# Nanobody variants against a probable phosphoglycerate mutase

An aspartate on a target loop stood out at this site, its negative charge paired with arginines from the starting nanobody. The target was a probable phosphoglycerate mutase from Nocardioidaceae. All structures and changes in binding were computed, not measured.

Target sequence: MPGMPVRHLYLARHAEPGDDGRLTERGVQQAELLGRRLSKVPFGSVQHGPLPRATETAQLVARQLGSQVPVVELEAAGDYVPHVPSPDEVDPEHRAGVMAFLADVSSAEAAQGAELAAEAIRLLTGPEQGDGDSHHLVVTHAFTVGWLVRHACGAPPWRWLGLDNGHAALTVLRYSTDRPPTMVVFNDMSHLPDELRLTGHTW

Starting nanobody: QLQLVESGGGLVQAGGSLRLSCTASGSSRLMGWFRQGPGKEREFVAVINVITGKTYYVDSVKGRFTISRDNAKNTLYLQMNSLKSEDTAVYYCAARVSELDERGYYWGKGTRVTVSS

Folding the sequences together gives this model.
């Protein structure tokens, strides 16, 4: 009997951008090293958010993969606020700071972010439908990585905050029908030398 | 790069008042004040949405502190009344200056407030 199919979801935060939104020289190095780390994984596609920093990272990673892997833009892998909590959701000791951090998010921005966040879960998570394992790379942003990790771990929705991850850091989630989602690794920068780590604080 | 310069700190007796100022060199969407007391983590005090004027405060300062902004002078204020010894801290001006996942606060160097009993 074939085993249970497993979806392997590889999430990468984009590499370091400069003031113009394009990758810095260090960002290019980060993306190339990420690509080398991932070169043996049989990805069916590389998906990425629409902003230049995610697009450029995805293109550099894809060049390292050694096969003709399609590079596909996905709006749900973009940079948005995935969930604006009501004050009552947030633990009292952190409530003021969290609400202040999100104070400039408009109602329209919050609604759009919530739609994209739900779409990201629908498209990217959950067990594979066919037979056999699948491998998916998504080059995205810190908030979206945090949202998907939060969802996989069953944490309260506001806790997408506090899952900080560095530029070009790797997170791997695993989905199957017979167990809860598994976080294999979070915010892993072992492919980067020390001078290229710990860039891009999110909060 | 955005520059934030605080002033107005000093020594004040409990029950007294003090007004902090922060001059910004450029535009931002959100400005505010944080503080770090002796032996404590930095904590949120107050924030103002620069466009709408809506304000947010930590519970411990509500009714005593008022955040405001003079758009013409590009200056943020914190009016601190009914000061308590617990308000002793270094006060930092903060501003939001960039894209979503690069949306951390930019910080001033701080101004010291000491409230004596």
């Amino acid at each position: 009997m074939p085993g249970m199919p497993v979806r392997h979801l590889y999430l990468a935060r984009h590499a370091e951008p400069g003031d113009d939104g394009r990758l810095t020289e260090r960002g290019v190095q980060q993306a190339e090293l990420l690509g080398r780390r991932l070169s043996k994984v049989p990805f069916g596609s590389v998906q990425h958010g629409p902003l230049p920093r995610a697009t450029e990272t995805a293109q550099l990673v894809a060049r390292q993969l050694g096969s003709q892997v399609p590079v596909v833009e996905l709006e749900a892998a973009g940079d948005y606020v995935p969930h604006v909590p009501s004050p009552d959701e947030v633990d009292p000791e952190h409530r003021a700071g969290v609400m202040a951090f999100l104070a400039d998010v408009s109602s329209a921005e919050a609604a759009q972010g919530a739609e994209l966040a739900a779409e990201a879960i629908r498209l990217l998570t959950g067990p594979e439908q066919g037979d056999g394992d699948s491998h998916h790379l998504v080059v995205t942003h810190a908030f979206t990585v945090g949202w998907l990790v939060r969802h996989a771990c069953g944490a309260p929705p506001w806790r997408w905050l506090g899952l900080d991850n560095g530029h070009a850091a790797l997170t791997v989630l695993r989905y199957s029908t017979d167990r809860p989602p598994t976080m294999v690794v979070f915010n892993d920068m072992s492919h980067l030398p020390d001078e290229l780590r710990l860039t891009g604080h999110t909060w | 790069q955005l520059q934030l310069v605080e002033s107005g700190g000093g020594l004040v007796q409990a029950g007294g008042s003090l007004r902090l100022s922060c001059t910004a060199s450029g535009s931002s969407r959100l400005m505010g004040w944080f503080r770090q007391g002796p032996g404590k983590e930095r904590e949120f005090v107050a924030v103002i949405n620069v466009i709408t004027g809506k304000t947010y405060y930590v519970d411990s300062v509500k009714g005593r502190f008022t955040i405001s902004r003079d758009n013409a002078k590009n200056t943020l204020y914190l009016q601190m009344n009914s000061l308590k010894s617990e308000d002793t801290a270094v006060y930092y001006c903060a501003a939001r200056v960039s894209e979503l996942d690069e949306r951390g606060y930019y910080w001033g160097k701080g101004t010291r407030v000491t409230v004596s009993s």

Numbering runs sequentially along each chain, not by an antibody scheme. The aspartate, target D104, formed salt bridges with binder R29 and R96. Binder L30, F44, V47 and Y56 covered the target stretch from A96 to D104, while binder E102 and R103 paired with target R13 and E109, respectively. Each design below made one mutation in the parent sequence, meaning the best nanobody up to that point.

## 1. Y56→A

The Y56→A design looked like a worse binder than the parent sequence in the prediction. The tyrosine, just after CDR2, had rested against target A103, and with alanine the nanobody could not be placed reliably. A methyl group was probably too short to replace the ring.

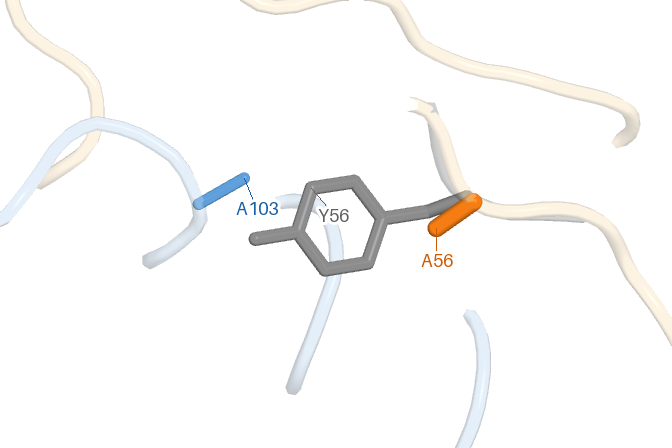
Y56→A laid onto the parent's pose near target A103, with the old side chain gray, the new one orange and the target blue. In every panel, a dashed line is a polar contact in that particular model; the text goes by what most predictions agree on, which may be fewer bonds.

## 2. I51→A

Predicted binding with I51→A improved greatly, and this design became the parent sequence. Neither residue at this CDR2 position made a lasting target contact. Elsewhere, binder Y56 gained packing against target A100, and binder E102 met target A142 and hydrogen-bonded to its backbone. The benefit was presumably indirect, perhaps through how the loop settled.

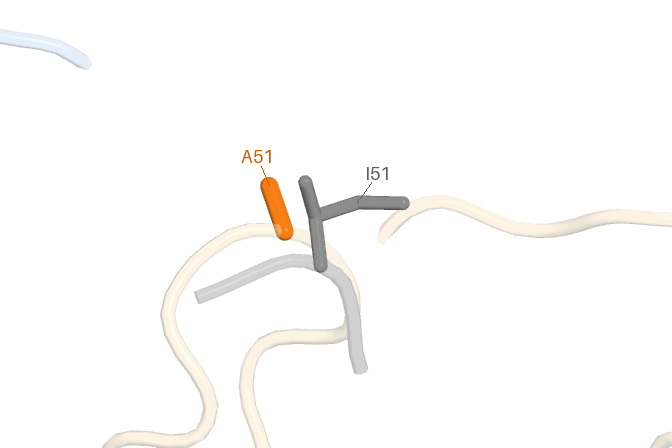
I51→A, with no target residue near enough to draw.

## 3. R103→K

R103→K sent predicted binding far below that of the parent sequence. In that parent, this CDR3 arginine lay against target V81, F101 and F143 and formed a salt bridge with target D104. Lysine kept the charge but gave no dependable pose, suggesting that charge alone was insufficient.

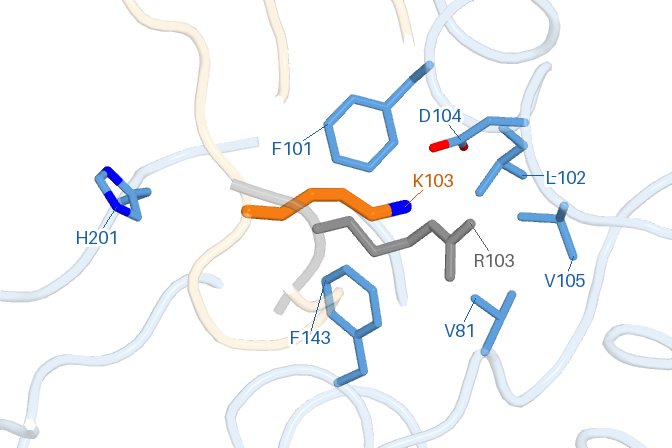
R103→K among target residues including V81, F101, D104 and F143.

## 4. R103→W

Introducing R103→W sharply lowered predicted affinity. Tryptophan offered a broad ring to the same hydrophobic patch but could not form the salt bridge, and the binding geometry became uncertain. Its rigid bulk may also have fitted poorly.

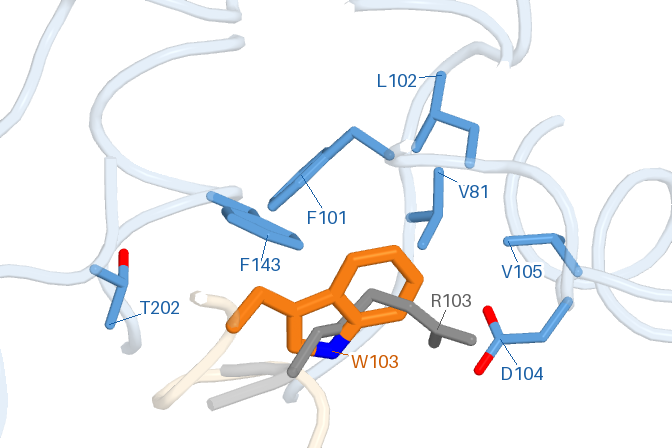
R103→W with target V81, F101, D104, F143 and their neighbors.

## 5. R96→Y

The R96→Y design was modelled as a far worse binder than the parent sequence. At the base of CDR3, the arginine had hydrogen-bonded to the backbone of target F101, and had both touched and paired with target D104. Tyrosine yielded no convincing complex, plausibly because a neutral ring could not reproduce that polar arrangement.

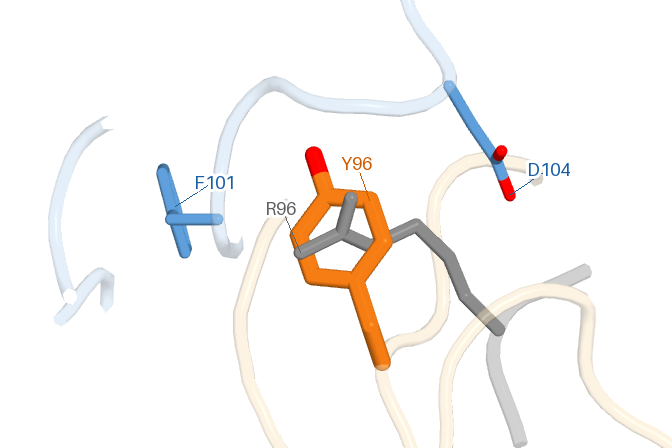
R96→Y beside target F101 and D104.

## 6. R96→L

Computed binding with R96→L worsened greatly. Leucine touched target F101 but gave up the hydrogen bond and salt bridge. The nanobody shifted, bringing binder L100 against target D79 and Y80 while binder R29 lost polar links to target D104 and E109. The new packing apparently did not cover those losses.

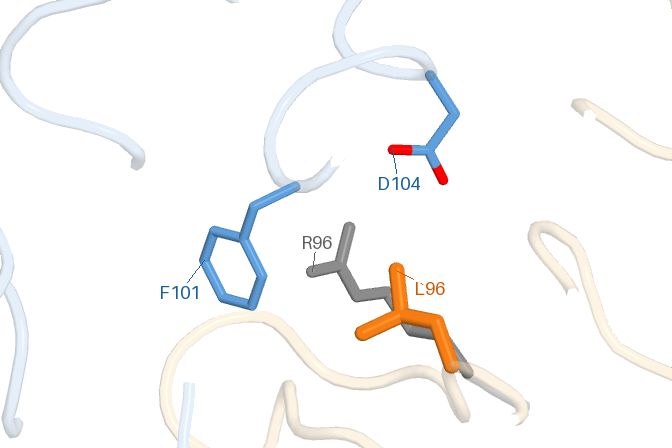
R96→L near target F101 and D104, with the parent laid onto the new pose.

## 7. D101→E

D101→E moved predicted binding up, and the mutation joined I51→A in the parent sequence. The CDR3 aspartate had formed salt bridges with target R13 and R53 and hydrogen bonds with target H14 and H167. Glutamate kept all but the R53 bridge and added packing against target P17 and H167, while the backbone of binder E102 gained a hydrogen bond to target D79. The extra methylene probably helped the acid fit this basic pocket.

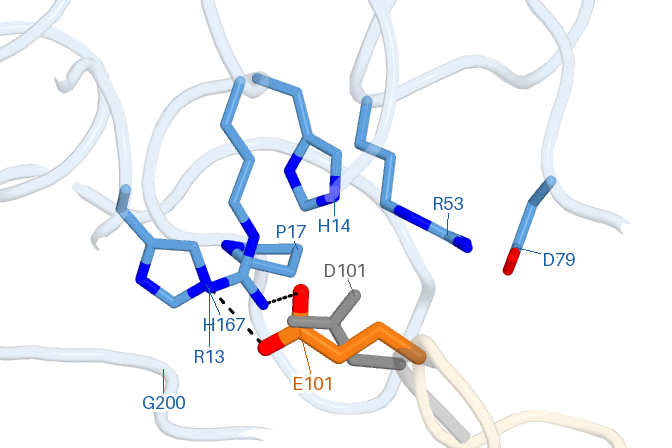
D101→E among target residues including R13, H14, P17, R53 and H167.

## 8. R96→S

Introducing R96→S cut the expected affinity severely. Serine, probably too short to reach target F101 or D104, held no stable contact. The pose moved, and although binder R29 picked up the backbone of target F101, binder N49 lost its hydrogen bond to target A103 and binder E101 its bridge to target R13.

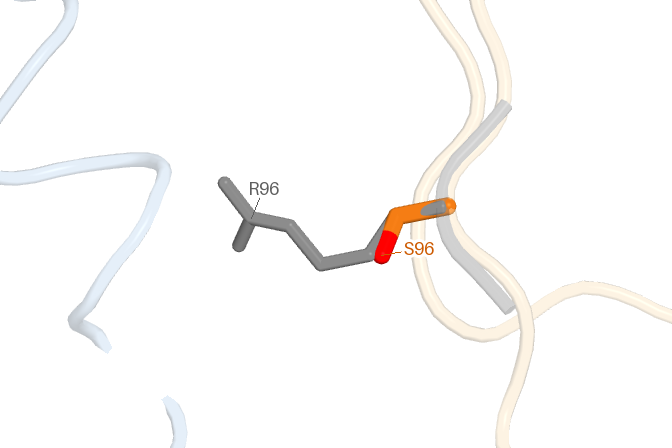
R96→S with the parent laid onto the new pose and no target residue within drawing range.

## 9. Y106→N

The Y106→N design was predicted to bind less well than the parent sequence. The tyrosine, at the end of CDR3, had only grazed target D19, and asparagine made no persistent contact. Binder E102 even gained packing against target D79, so the contacts did not explain the decline.

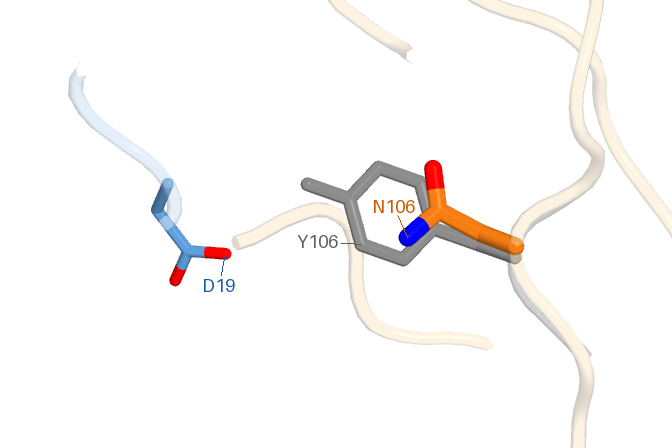
Y106→N near target D19.

## 10. E102→K

Modelled binding with E102→K became much worse. This CDR3 glutamate had paired with target R13, hydrogen-bonded to target H14 and the A142 backbone, and nestled against target H141, A142, F143 and T202. Lysine left the pose unresolved. Although acidic target D79 lay close by, the pull of target R13 apparently made a negative charge more suitable.

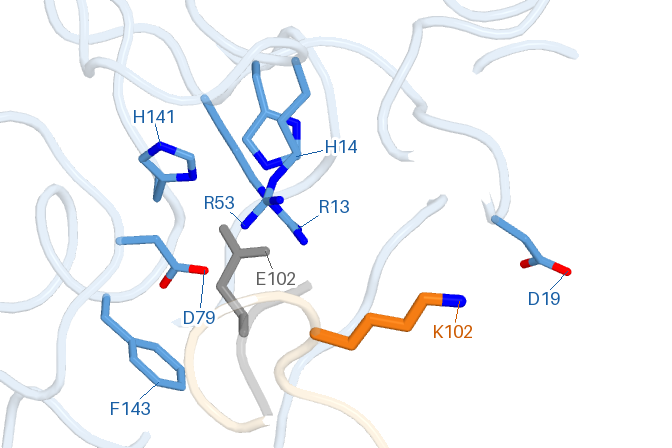
E102→K laid onto the parent's pose, near target residues including R13, H14, R53 and D79.

## 11. R103→V

With R103→V, predicted binding fell far below the parent's. By now the arginine bridged to target D104 and E109 while leaning on target V81 and F143. Valine produced no reliable placement, probably lacking both the reach and the charge.

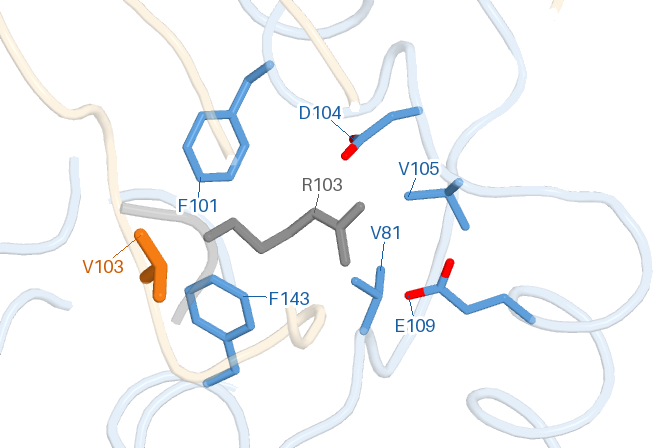
R103→V laid onto the parent's pose, near target residues including V81, D104, E109 and F143.

## 12. R96→M

Introducing R96→M greatly reduced computed affinity. Like leucine, methionine touched target F101 without arginine's polar bonds. Binder E101 gained a bridge to target R53 but lost its packing against target P17 and hydrogen bond to target H167. Length and flexibility seemed no substitute for the guanidinium group.

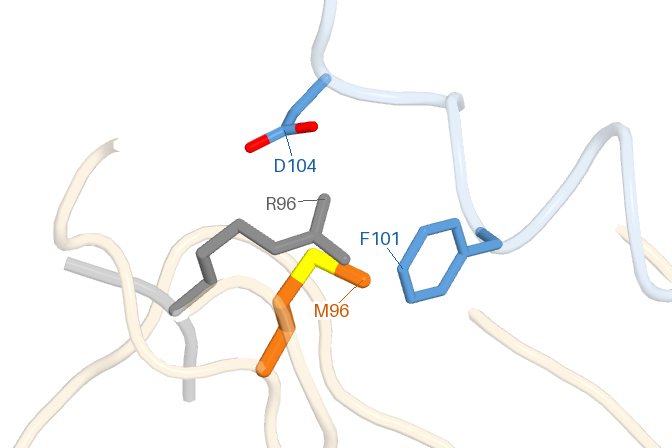
R96→M beside target F101 and D104.

## 13. R103→L

The R103→L design looked far weaker than the parent sequence in the prediction. Leucine might have suited target V81 and F143, but it offered no charge to target D104 or E109, and no trustworthy pose emerged.

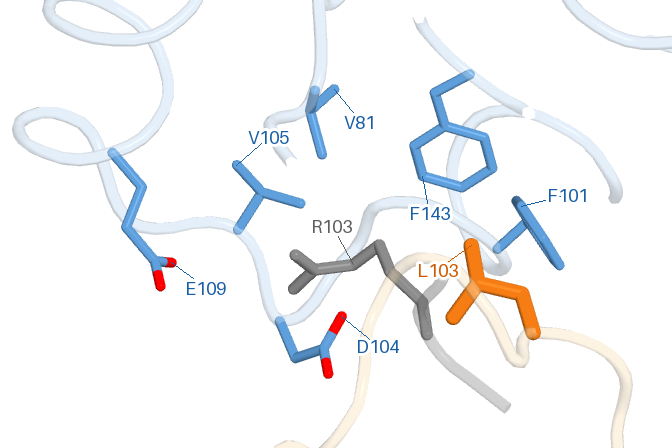
R103→L with target V81, D104, E109, F143 and their neighbors.

## 14. N49→W

Predicted binding with N49→W worsened steeply. The asparagine, in CDR2, had hydrogen-bonded to the backbone of target A103. With tryptophan the complex was poorly defined, perhaps because the large ring crowded the target loop as well as removing that bond.

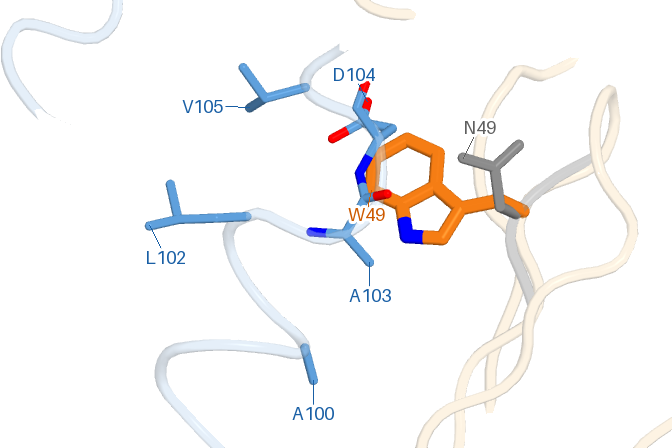
N49→W laid onto the parent's pose, near target A100 and L102 through V105.

## 15. R103→H

R103→H put expected binding far below that of the parent sequence. No settled pose replaced the arginine's packing and salt bridges. Histidine is shorter and mostly neutral, so, like the earlier replacements, it probably lacked the required combination of reach, charge and a flat hydrogen-bonding tip.

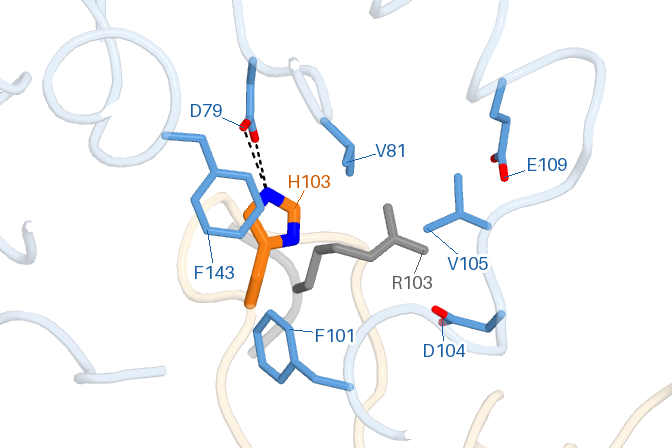
R103→H among target residues including V81, D104, E109 and F143.

## 16. E99→V

Introducing E99→V raised predicted affinity, and the design became the parent sequence. The CDR3 glutamate had made no consistent contact, whereas valine sat against target F101 and F143 and made a backbone hydrogen bond with target D104. The pose shifted, bringing binder L100 onto target D79, Y80 and V81. Binder E101 lost its bonds to target R13 and H14, and binder R96 its packing against target D104, but the added hydrophobic contact apparently outweighed these costs.

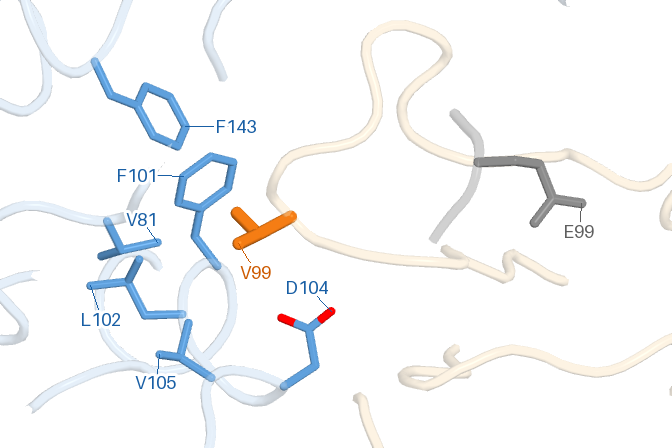
E99→V near target residues including F101, D104 and F143, with the parent laid onto the new pose.

## 17. V99→F

The V99→F design was modelled as a worse binder than the parent sequence. Phenylalanine gave up valine's contacts and merely brushed target D19. In the altered pose, binder L100 left target D79, Y80 and V81, although binder R29 and E101 regained salt bridges to target D104 and R13, respectively. The ring was probably too large for the space valine had filled.

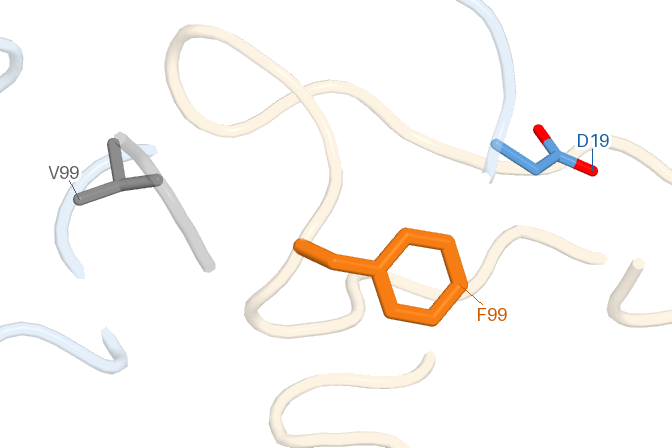
V99→F near target D19, with the parent laid onto the new pose.

## What the predictions favored

Design 16, carrying I51→A, D101→E and E99→V, ranked best overall. It had a confidently modelled interface and was predicted to bind far better than the start.

Final sequence: QLQLVESGGGLVQAGGSLRLSCTASGSSRLMGWFRQGPGKEREFVAVINVATGKTYYVDSVKGRFTISRDNAKNTLYLQMNSLKSEDTAVYYCAARVSVLEERGYYWGKGTRVTVSS

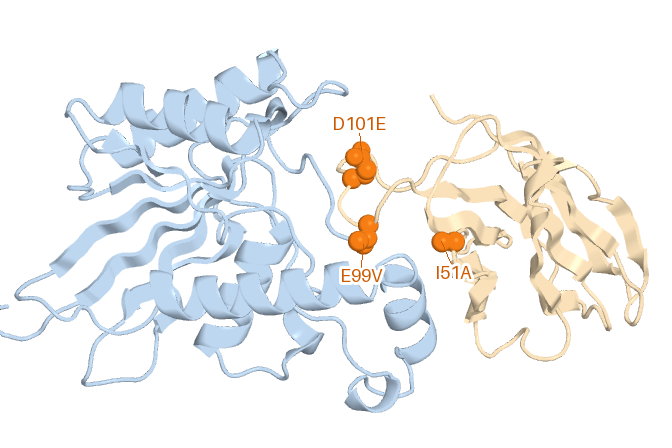
The whole final complex, with the target pale blue, the binder pale orange and the side chains that differ from the start as orange spheres.

Around target F101 through D104, the predictions favored arginine at binder position 96 for its salt bridge and hydrogen bond, a compact polar asparagine at 49, and tyrosine at 56. Binder R29, L30, F44 and V47 also supported the interface but were never varied. The hydrophobic patch of target V81, F101 and F143 suited a small branched valine at binder position 99, alongside L100. The basic pocket around target R13 and R53 suited an acid, supplied in the final pose by binder E102.

The predictions also preferred binder A51, E101, R103 and Y106, although all were compared in earlier poses and none was among the final interface contacts. They disfavored every tested replacement of binder R96 or R103, a positive charge at 102, bulky rings at 49 or 99, and smaller residues in place of the tyrosines at 56 and 106.